# Side-chain chemistry at a helical site on a mercury resistance repressor

A protein surface that mixes charged and nonpolar groups poses a chemical problem: a partner must cover the hydrocarbon while compensating any charge it deprives of water. The helical site considered here, on the probable mercury resistance operon repressor, sets leucine, methionine, alanine and cysteine among arginines and aspartates. Its designed partner is a helical minibinder of 72 residues. All structures and binding outcomes described here are computed, not measured.

Target sequence: MKSPALAGSLATAEVPCTHPDTTARFFRALADPTRLKLLQFILRGERTSAECVEHAGISQPRVSVHLSCLVDCGYVSARRDGKKLRYSVGDPRVADLVMLARCLAADNAAALDCCTRIPGEGEQR

Starting binder sequence: SEELRELQRQRQATFEELFDVLGDGEAELARMRREGRPDLPRRAAELKEKRRAGLRRLMALRAAINRVEAAQ

Backbone model:
């Protein structure tokens, strides 16, 4: 349970900034480009695992991990339809959040590409 | 209600339009950047205004939907 990382220390929420850490983890779920691509695909309509695999262009096990993460973090819901799982975004605030984020990121694309406020990004590369 | 369904249709249509504008805009700006186009800043500003207008409409429709739902 604790083997993947220093999760025990971080997961305890003993740090005084518990709210920022929780929100940071929520946004970290979207920091993976493939996972974000899958979320955006599901935002446009309910999808099966097979449709997500075709869309993402990566292996089924890798897609399954991404979908599980999206479900566990609350971005996506899964419902059983016979032998298939169907994924959808149930909370309309998720769609609003993603569209707001995409608009802001597009507005600031040049700054994001050359960010000097985070050590080692643009400047160190 | 018919009012709610119409607002939801309008929001969905606006969402799809903005989704496509974002994708097309990203591709256009990426291409212009690769080409070293001197008009890149002007075009980026134009696309920024389109994104801003679309987003404002989405949020206004969300607010309208919320008001109608609360009255139901």
């Amino acid at each position: 349970m604790k083997s993947p990382a220093l999760a025990g220390s971080l997961a305890t929420a003993e740090v005084p900034c518990t709210h920022p850490d929780t929100t940071a983890r929520f946004f970290r779920a979207l920091a993976d480009p493939t996972r974000l691509k899958l979320l955006q695909f599901i935002l446009r309509g309910e999808r099966t695992s097979a449709e997500c695999v075709e869309h993402a262009g990566i292996s089924q096990p890798r897609v399954s991990v991404h979908l599980s993460c999206l479900v566990d973090c609350g971005y996506v819901s899964a419902r059983r339809d016979g032998k298939k799982l169907r994924y959808s975004v149930g909370d309309p605030r998720v769609a609003d959040l993603v569209m707001l984020a995409r608009c802001l990121a597009a507005d600031n694309a040049a700054a994001l590409d050359c960010c000097t406020r985070i050590p080692g990004e643009g400047e160190q590369r | 209600s018919e009012e709610l369904r119409e607002l939801q249709r309008q929001r969905q249509a606006t969402f799809e339009e903005l989704f496509d504008v974002l994708g097309d805009g990203e591709a256009e700006l990426a291409r212009m950047r690769r080409e070293g186009r001197p008009d890149l800043p002007r075009r980026a500003a134009e696309l920024k205004e389109k994104r801003r207008a679309g987003l404002r409409r989405l949020m206004a429709l969300r607010a309208a939907i919320n008001r109608v739902e609360a009255a139901q």

Each step makes one substitution in the working design, meaning the best binder so far.

## 1. Phe15→Gly

Phe15, on the binder's first helix, rests against target Met99. For the Phe15→Gly variant, the predicted binding affinity declines, and phenylalanine stays. No reliable bound arrangement emerges. Glycine removes a nonpolar surface and tends to loosen helices, and either effect could be responsible.

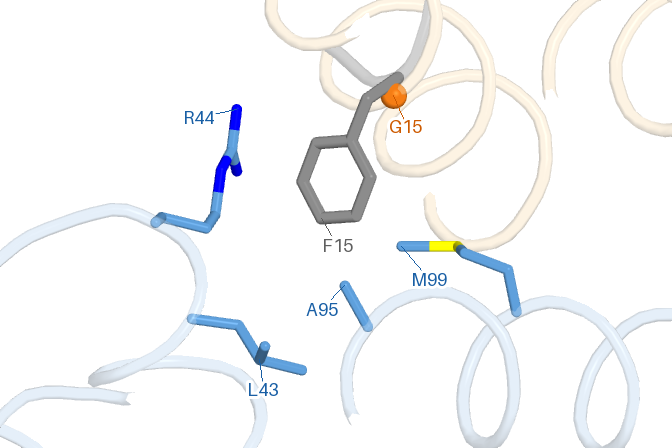
Phe15→Gly, with the old side chain in gray, the new residue in orange, and target Leu43, Arg44, Ala95 and Met99 in blue. These views use one predicted model apiece and draw its polar contacts as dashes; some don't hold up in repeat predictions, and the text doesn't count them.

## 2. Arg51→Val

Arg51, on the binder's second helix, lies against target Cys103 and Ala106 and forms a salt bridge with Asp107. The predicted consequence of Arg51→Val for complex formation is a loss, so arginine remains. The variant cannot be placed with confidence; short, uncharged valine presumably has no way to engage the aspartate.

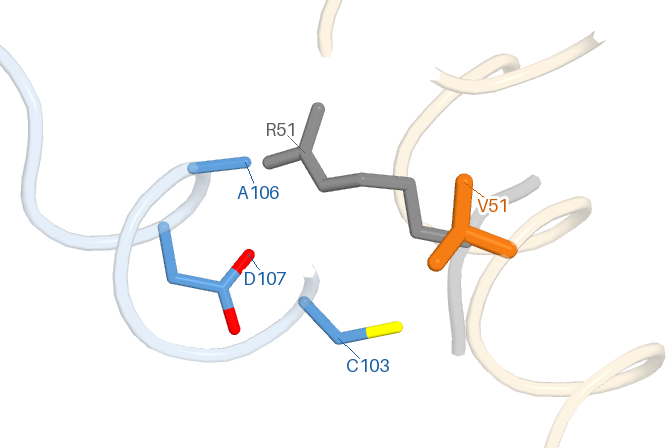
Arg51→Val beside target Cys103, Ala106 and Asp107.

## 3. Glu16→Asn

Binder Glu16 forms a salt bridge with target Arg44. After Glu16→Asn, the predicted affinity is higher, and the substitution is carried forward.

Asparagine hydrogen-bonds to that arginine, partly through backbone atoms. Binder Phe15 gains contact with target Ala95, while binder Leu18 and Met59 part from target Cys103 and Asp96, respectively. The shorter amide may let the helix seat more favorably.

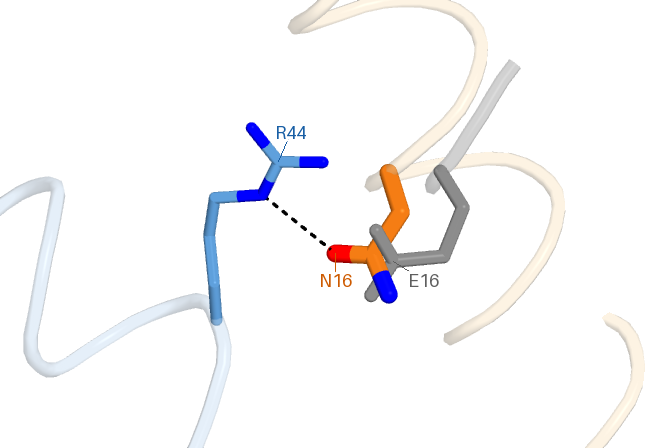
Glu16→Asn beside target Arg44.

## 4. Leu22→Lys

Consider Leu22→Lys, which replaces a leucine nestled among target Met99, Arg102 and Cys103. Relative to the working design, the predicted affinity is sharply lowered, and leucine is kept. The complex is poorly defined, but a positive charge probably fares badly between nonpolar groups and an arginine.

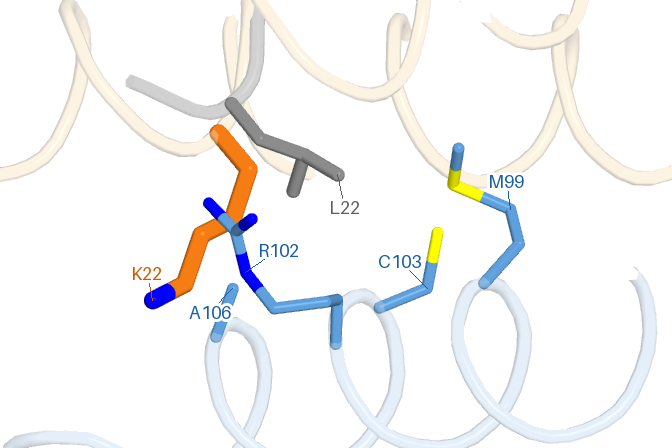
Leu22→Lys, overlaid on the earlier design's pose, with target Met99, Arg102, Cys103 and Ala106.

## 5. Glu26→Arg

In the working design, Glu26 pairs with target Arg102. The Glu26→Arg variant's affinity is estimated to be close to that of the working design, which stays unchanged.

The new arginine pairs with target Asp113 instead, while binder Phe19 meets target Arg102 and binder Met59 regains target Asp96. Trading one salt bridge for another appears to be an even exchange.

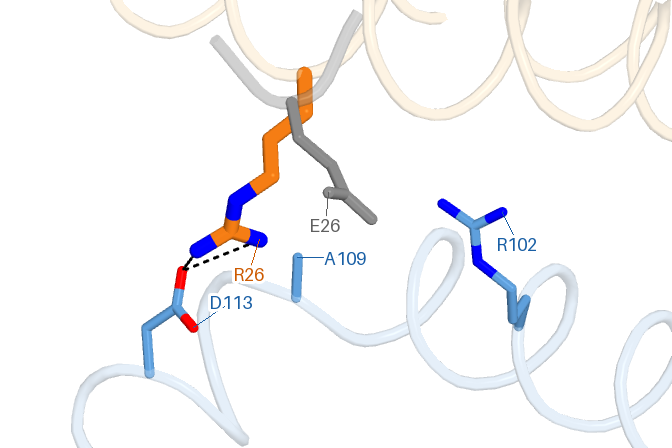
Glu26→Arg with target Arg102, Ala109 and Asp113.

## 6. Arg51→Lys

Binder Arg51 now touches target Ala106 and bridges to Asp107. For the Arg51→Lys variant, the computed affinity declines, and the substitution is dropped. Its binding geometry is uncertain. Since lysine is also positive, the shape or reach of arginine seems to matter as well as its charge.

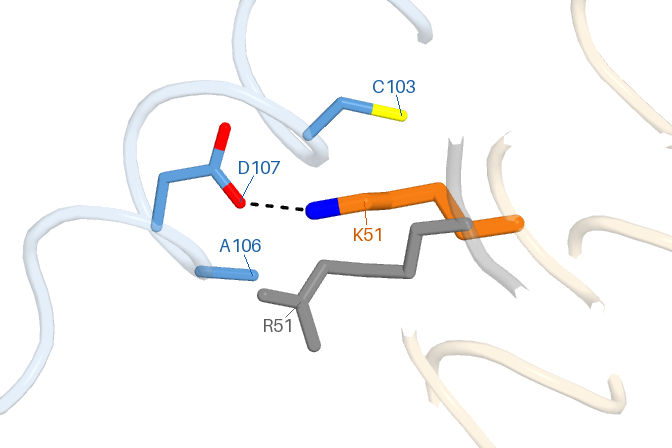
Arg51→Lys near target Cys103, Ala106 and Asp107.

## 7. Lys48→His

Lys48, on the binder's second helix, leans against target Asp107. The modelled consequence of Lys48→His is a large loss of binding, so lysine stays. No dependable complex is obtained. Histidine is shorter and mostly neutral, and may complement this acidic part of the site less well.

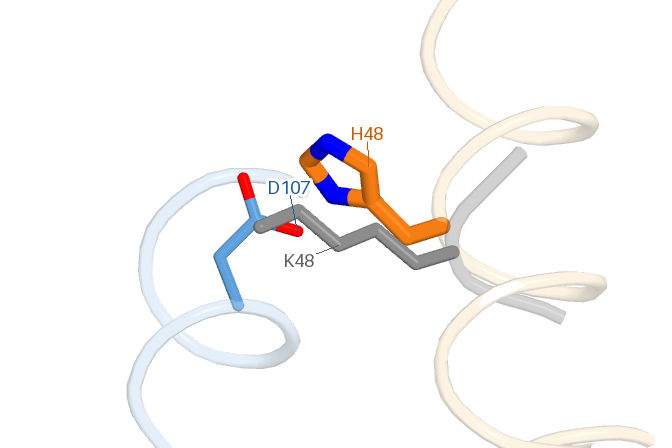
Lys48→His beside target Asp107.

## 8. Arg51→Met

Methionine replaces the binder arginine that contacts target Ala106 and pairs with Asp107. After Arg51→Met, the expected affinity is much lower, and arginine is retained. The variant's position on the target is unresolved, but a long, flexible chain apparently cannot stand in for the charged guanidinium group.

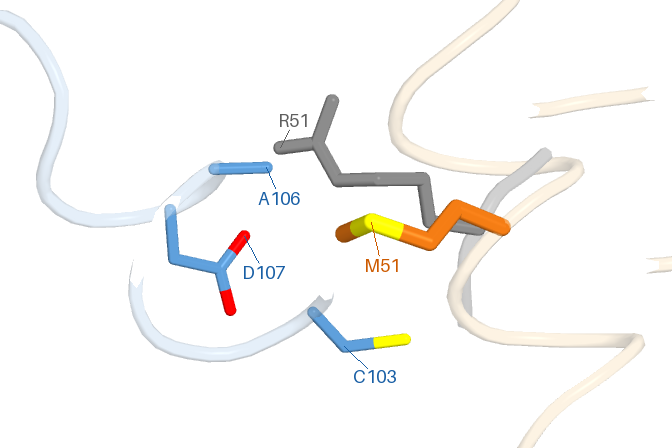
Arg51→Met with target Cys103, Ala106 and Asp107.

## 9. Gly23→Asn

Consider Gly23→Asn, at a first-helix position that only grazes target Arg102. Relative to the working design, the predicted affinity is raised, and Asn23 joins Asn16 in the binder.

The new residue hydrogen-bonds to target Arg102, and binder Asn16 settles against target Arg44. The gain plausibly comes from giving the target's Arg102 a polar partner where glycine offers almost nothing.

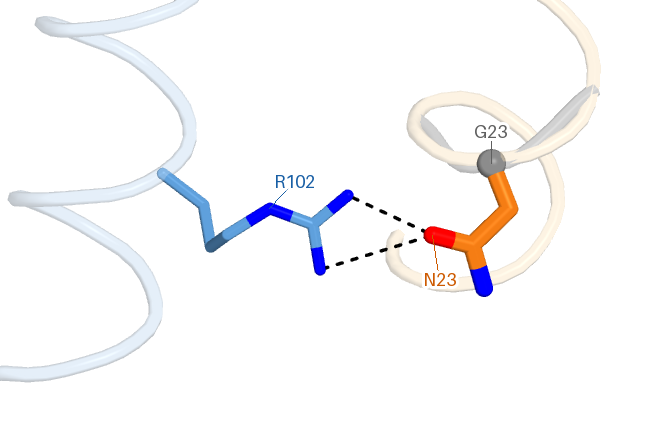
Gly23→Asn beside target Arg102.

## 10. Phe15→Glu

Binder Phe15 now covers target Leu43, Ala95 and Met99. The Phe15→Glu variant's affinity is estimated to be lower than that of the working design, and it is set aside.

Glutamate lies near target Asp96, probably adding repulsion to the loss of nonpolar contact. Binder Gln12 also loses its hydrogen bond to target Leu43, and binder Leu22 leaves target Met99.

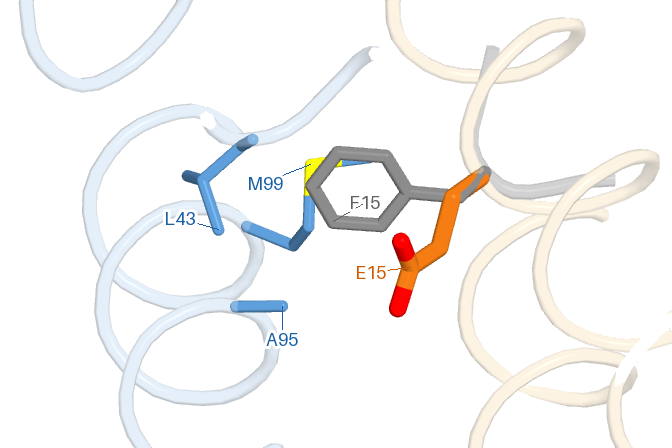
Phe15→Glu among target Leu43, Ala95 and Met99.

## 11. Arg11→Tyr

Binder Arg11, initially paired with target Asp96, by now only brushes target Ala95. For the Arg11→Tyr variant, the predicted affinity improves greatly, and it becomes the working design.

Tyrosine lies against target Ala95 and hydrogen-bonds to Asp96, against which binder Arg62 now also packs. A ring tipped with a hydroxyl seems well suited to a spot where a methyl group adjoins a carboxylate.

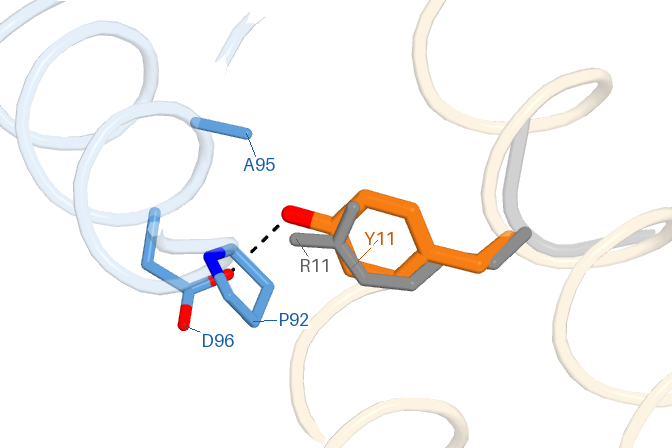
Arg11→Tyr with target Pro92, Ala95 and Asp96.

## 12. Met59→Leu

Met59, on the binder's second helix, contacts target Asp96. Met59→Leu makes essentially no difference to predicted complex formation, so methionine stays. Leucine gives up that contact and only skims target Leu100, which suggests that the methionine's contact contributes little.

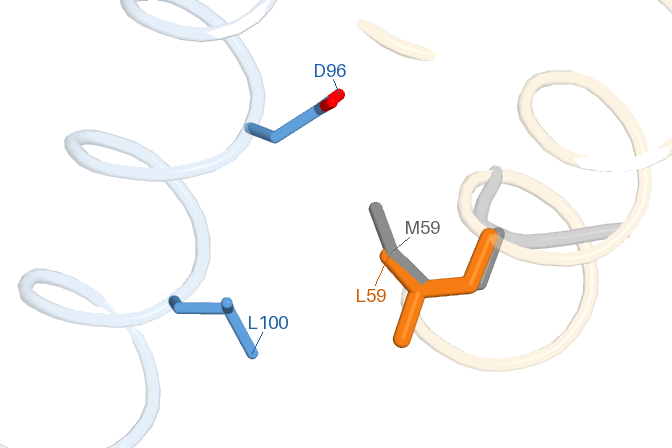
Met59→Leu near target Asp96 and Leu100.

## 13. Gln12→Tyr

Binder Gln12 hydrogen-bonds to the backbone of target Leu43. After Gln12→Tyr, the computed affinity is lower, and glutamine is kept.

Tyrosine finds no consistent partner, and binder Arg62 no longer packs against target Pro92. The rigid ring probably cannot place its hydroxyl where the glutamine amide meets the backbone.

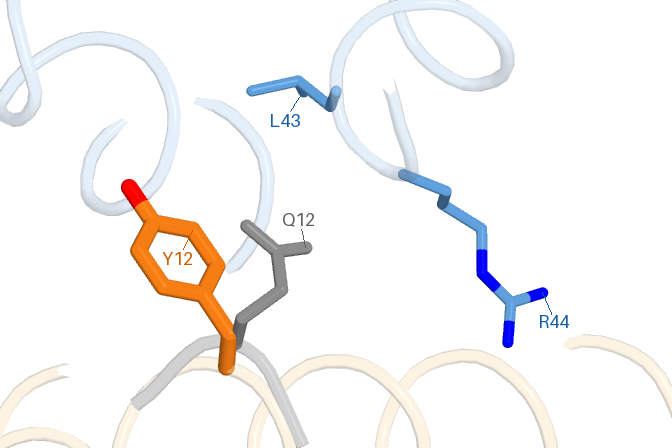
Gln12→Tyr beside target Leu43 and Arg44.

## 14. Arg51→Lys

Consider Arg51→Lys again, now in a binder carrying Tyr11 and Asn23, where the arginine still engages target Ala106 and Asp107. Relative to the working design, the predicted affinity is lowered, and arginine remains.

Lysine preserves the salt bridge but loses the alanine contact. Arginine's broad, flat end group may be what allows both at once.

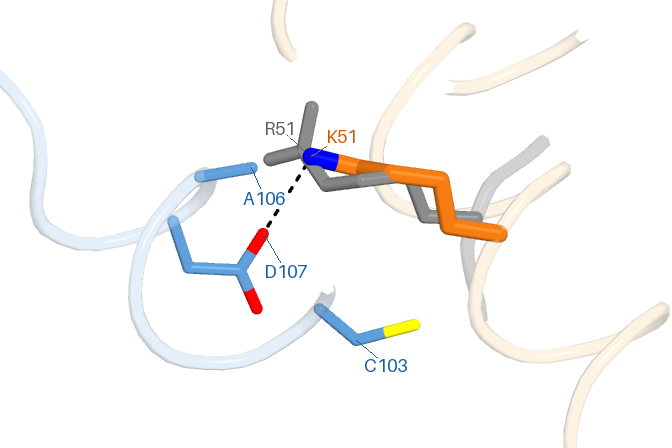
Arg51→Lys with target Cys103, Ala106 and Asp107.

## 15. Asn16→Gly

Binder Asn16 is joined to target Arg44 by a backbone hydrogen bond. The Asn16→Gly variant's affinity is estimated to be far lower than that of the working design, so asparagine stays.

Glycine scarcely reaches the arginine. Binder Tyr11 also leaves target Ala95, and binder Gln12 loses its bond to target Leu43, suggesting that glycine unsettles this whole stretch of helix.

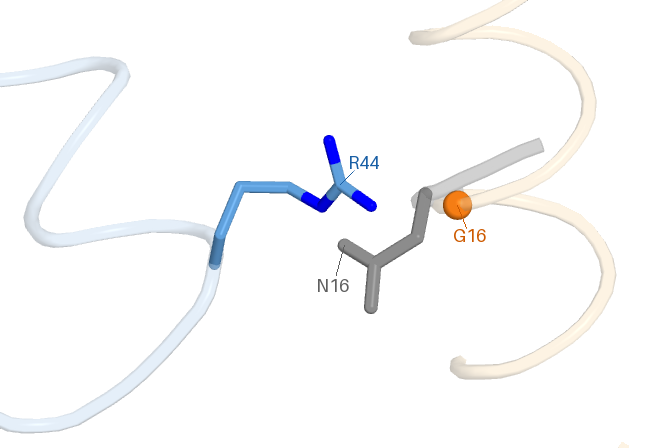
Asn16→Gly beside target Arg44.

## 16. Arg51→Val

Valine is tried in the current working design in place of Arg51, the partner of target Ala106 and Asp107. For this variant, the modelled affinity declines steeply, and the substitution is discarded.

Valine touches only target Cys103. Binder Asn16 loses its backbone bond with target Arg44, and binder Leu22 separates from target Met99 and Cys103. Removing the arginine may therefore shift the first helix as well.

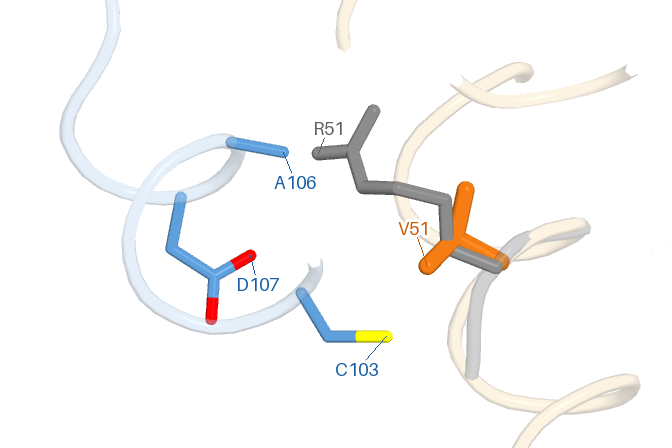
Arg51→Val near target Cys103, Ala106 and Asp107.

## 17. Phe15→Ile

Isoleucine replaces the binder ring that spans target Leu43, Ala95 and Met99. The predicted consequence for complex formation is a large loss, and phenylalanine is retained.

Isoleucine reaches only the methionine. Binder Phe19 picks up target Leu43, but binder Tyr11 and Leu22 lose target Ala95 and Met99, respectively. Hydrophobicity seems insufficient without the ring's breadth.

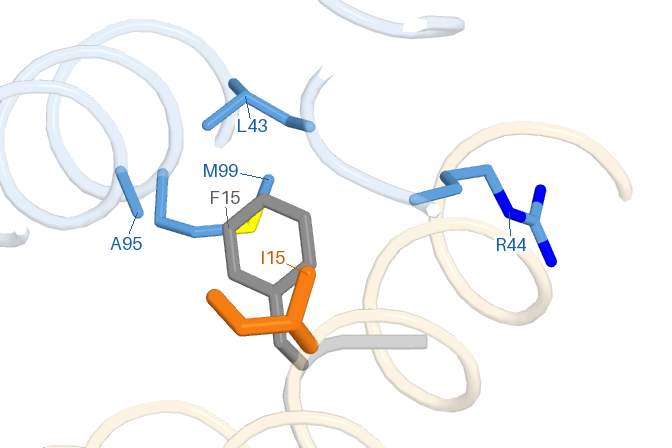
Phe15→Ile among target Leu43, Arg44, Ala95 and Met99.

## 18. Phe15→Tyr

This substitution adds a hydroxyl to the binder ring lying on target Leu43, Ala95 and Met99. After Phe15→Tyr, the predicted affinity is lower, and the working design stands.

Tyrosine keeps the same partners, so its own contacts do not explain the result. Binder Asn16 loses its backbone bond with target Arg44, perhaps because accommodating the hydroxyl moves the helix.

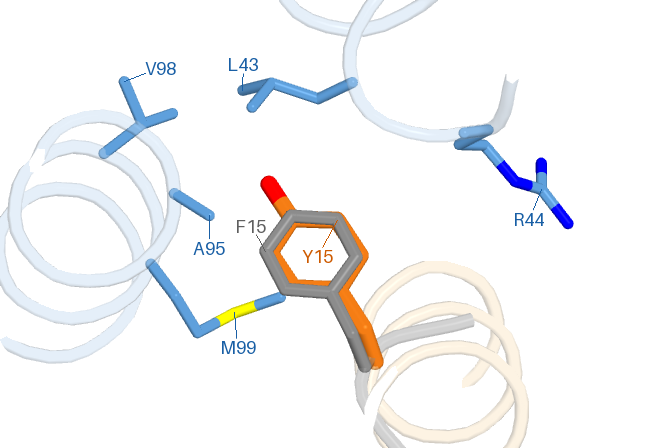
Phe15→Tyr with target Leu43, Arg44, Ala95, Val98 and Met99.

## The resulting design and the preferences of the site

The best design overall carries Arg11→Tyr, Glu16→Asn and Gly23→Asn. It is predicted to bind far better than the starting design, and its interface is modelled with confidence.

Final binder sequence: SEELRELQRQYQATFNELFDVLNDGEAELARMRREGRPDLPRRAAELKEKRRAGLRRLMALRAAINRVEAAQ

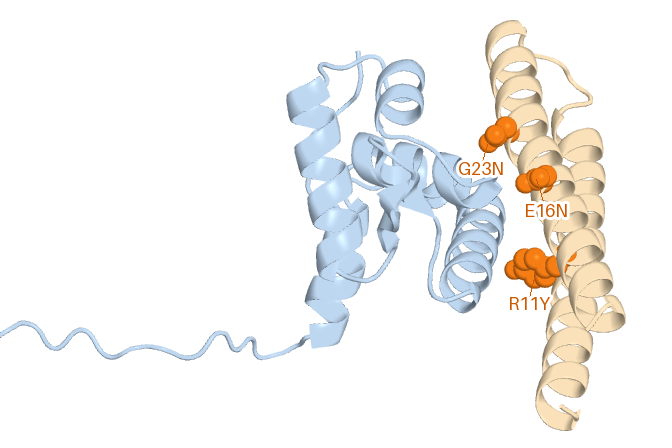
The whole final complex, with the target in pale blue, the binder in pale orange and the side chains that differ from the start as orange spheres.

The predictions favor a nonpolar center of closely matched shape. Binder position 15 prefers phenylalanine, covering target Leu43, Ala95 and Met99, to glycine, glutamate, isoleucine or even tyrosine. Position 22 prefers leucine to lysine against target Met99, Arg102 and Cys103. Binder Leu18, Leu55 and Leu58 extend this surface, Phe19 lies against target Gln40 and Arg44, and binder Asp20 and Arg62 pair with target Arg44 and Asp96, although none of these is tested by substitution.

Around that center, the predictions favor specific polar partners. On the binder's first helix these are neutral hydrogen-bonding residues: tyrosine at 11 for target Ala95 and Asp96, glutamine at 12 for the backbone of target Leu43, and asparagines at 16 and 23 for target Arg44 and Arg102. On the second helix, arginine at 51 suits target Ala106 and Asp107 better than lysine, methionine or valine. Lysine is preferred to histidine at 48, although it is not among the final contacts.

Binder positions 26 and 59 each tolerate the one alternative tried. The changes to avoid, on these predictions, are placing charge in the nonpolar center, putting glycine at 15 or 16, and exchanging Phe15 or Arg51 even for a close chemical relative.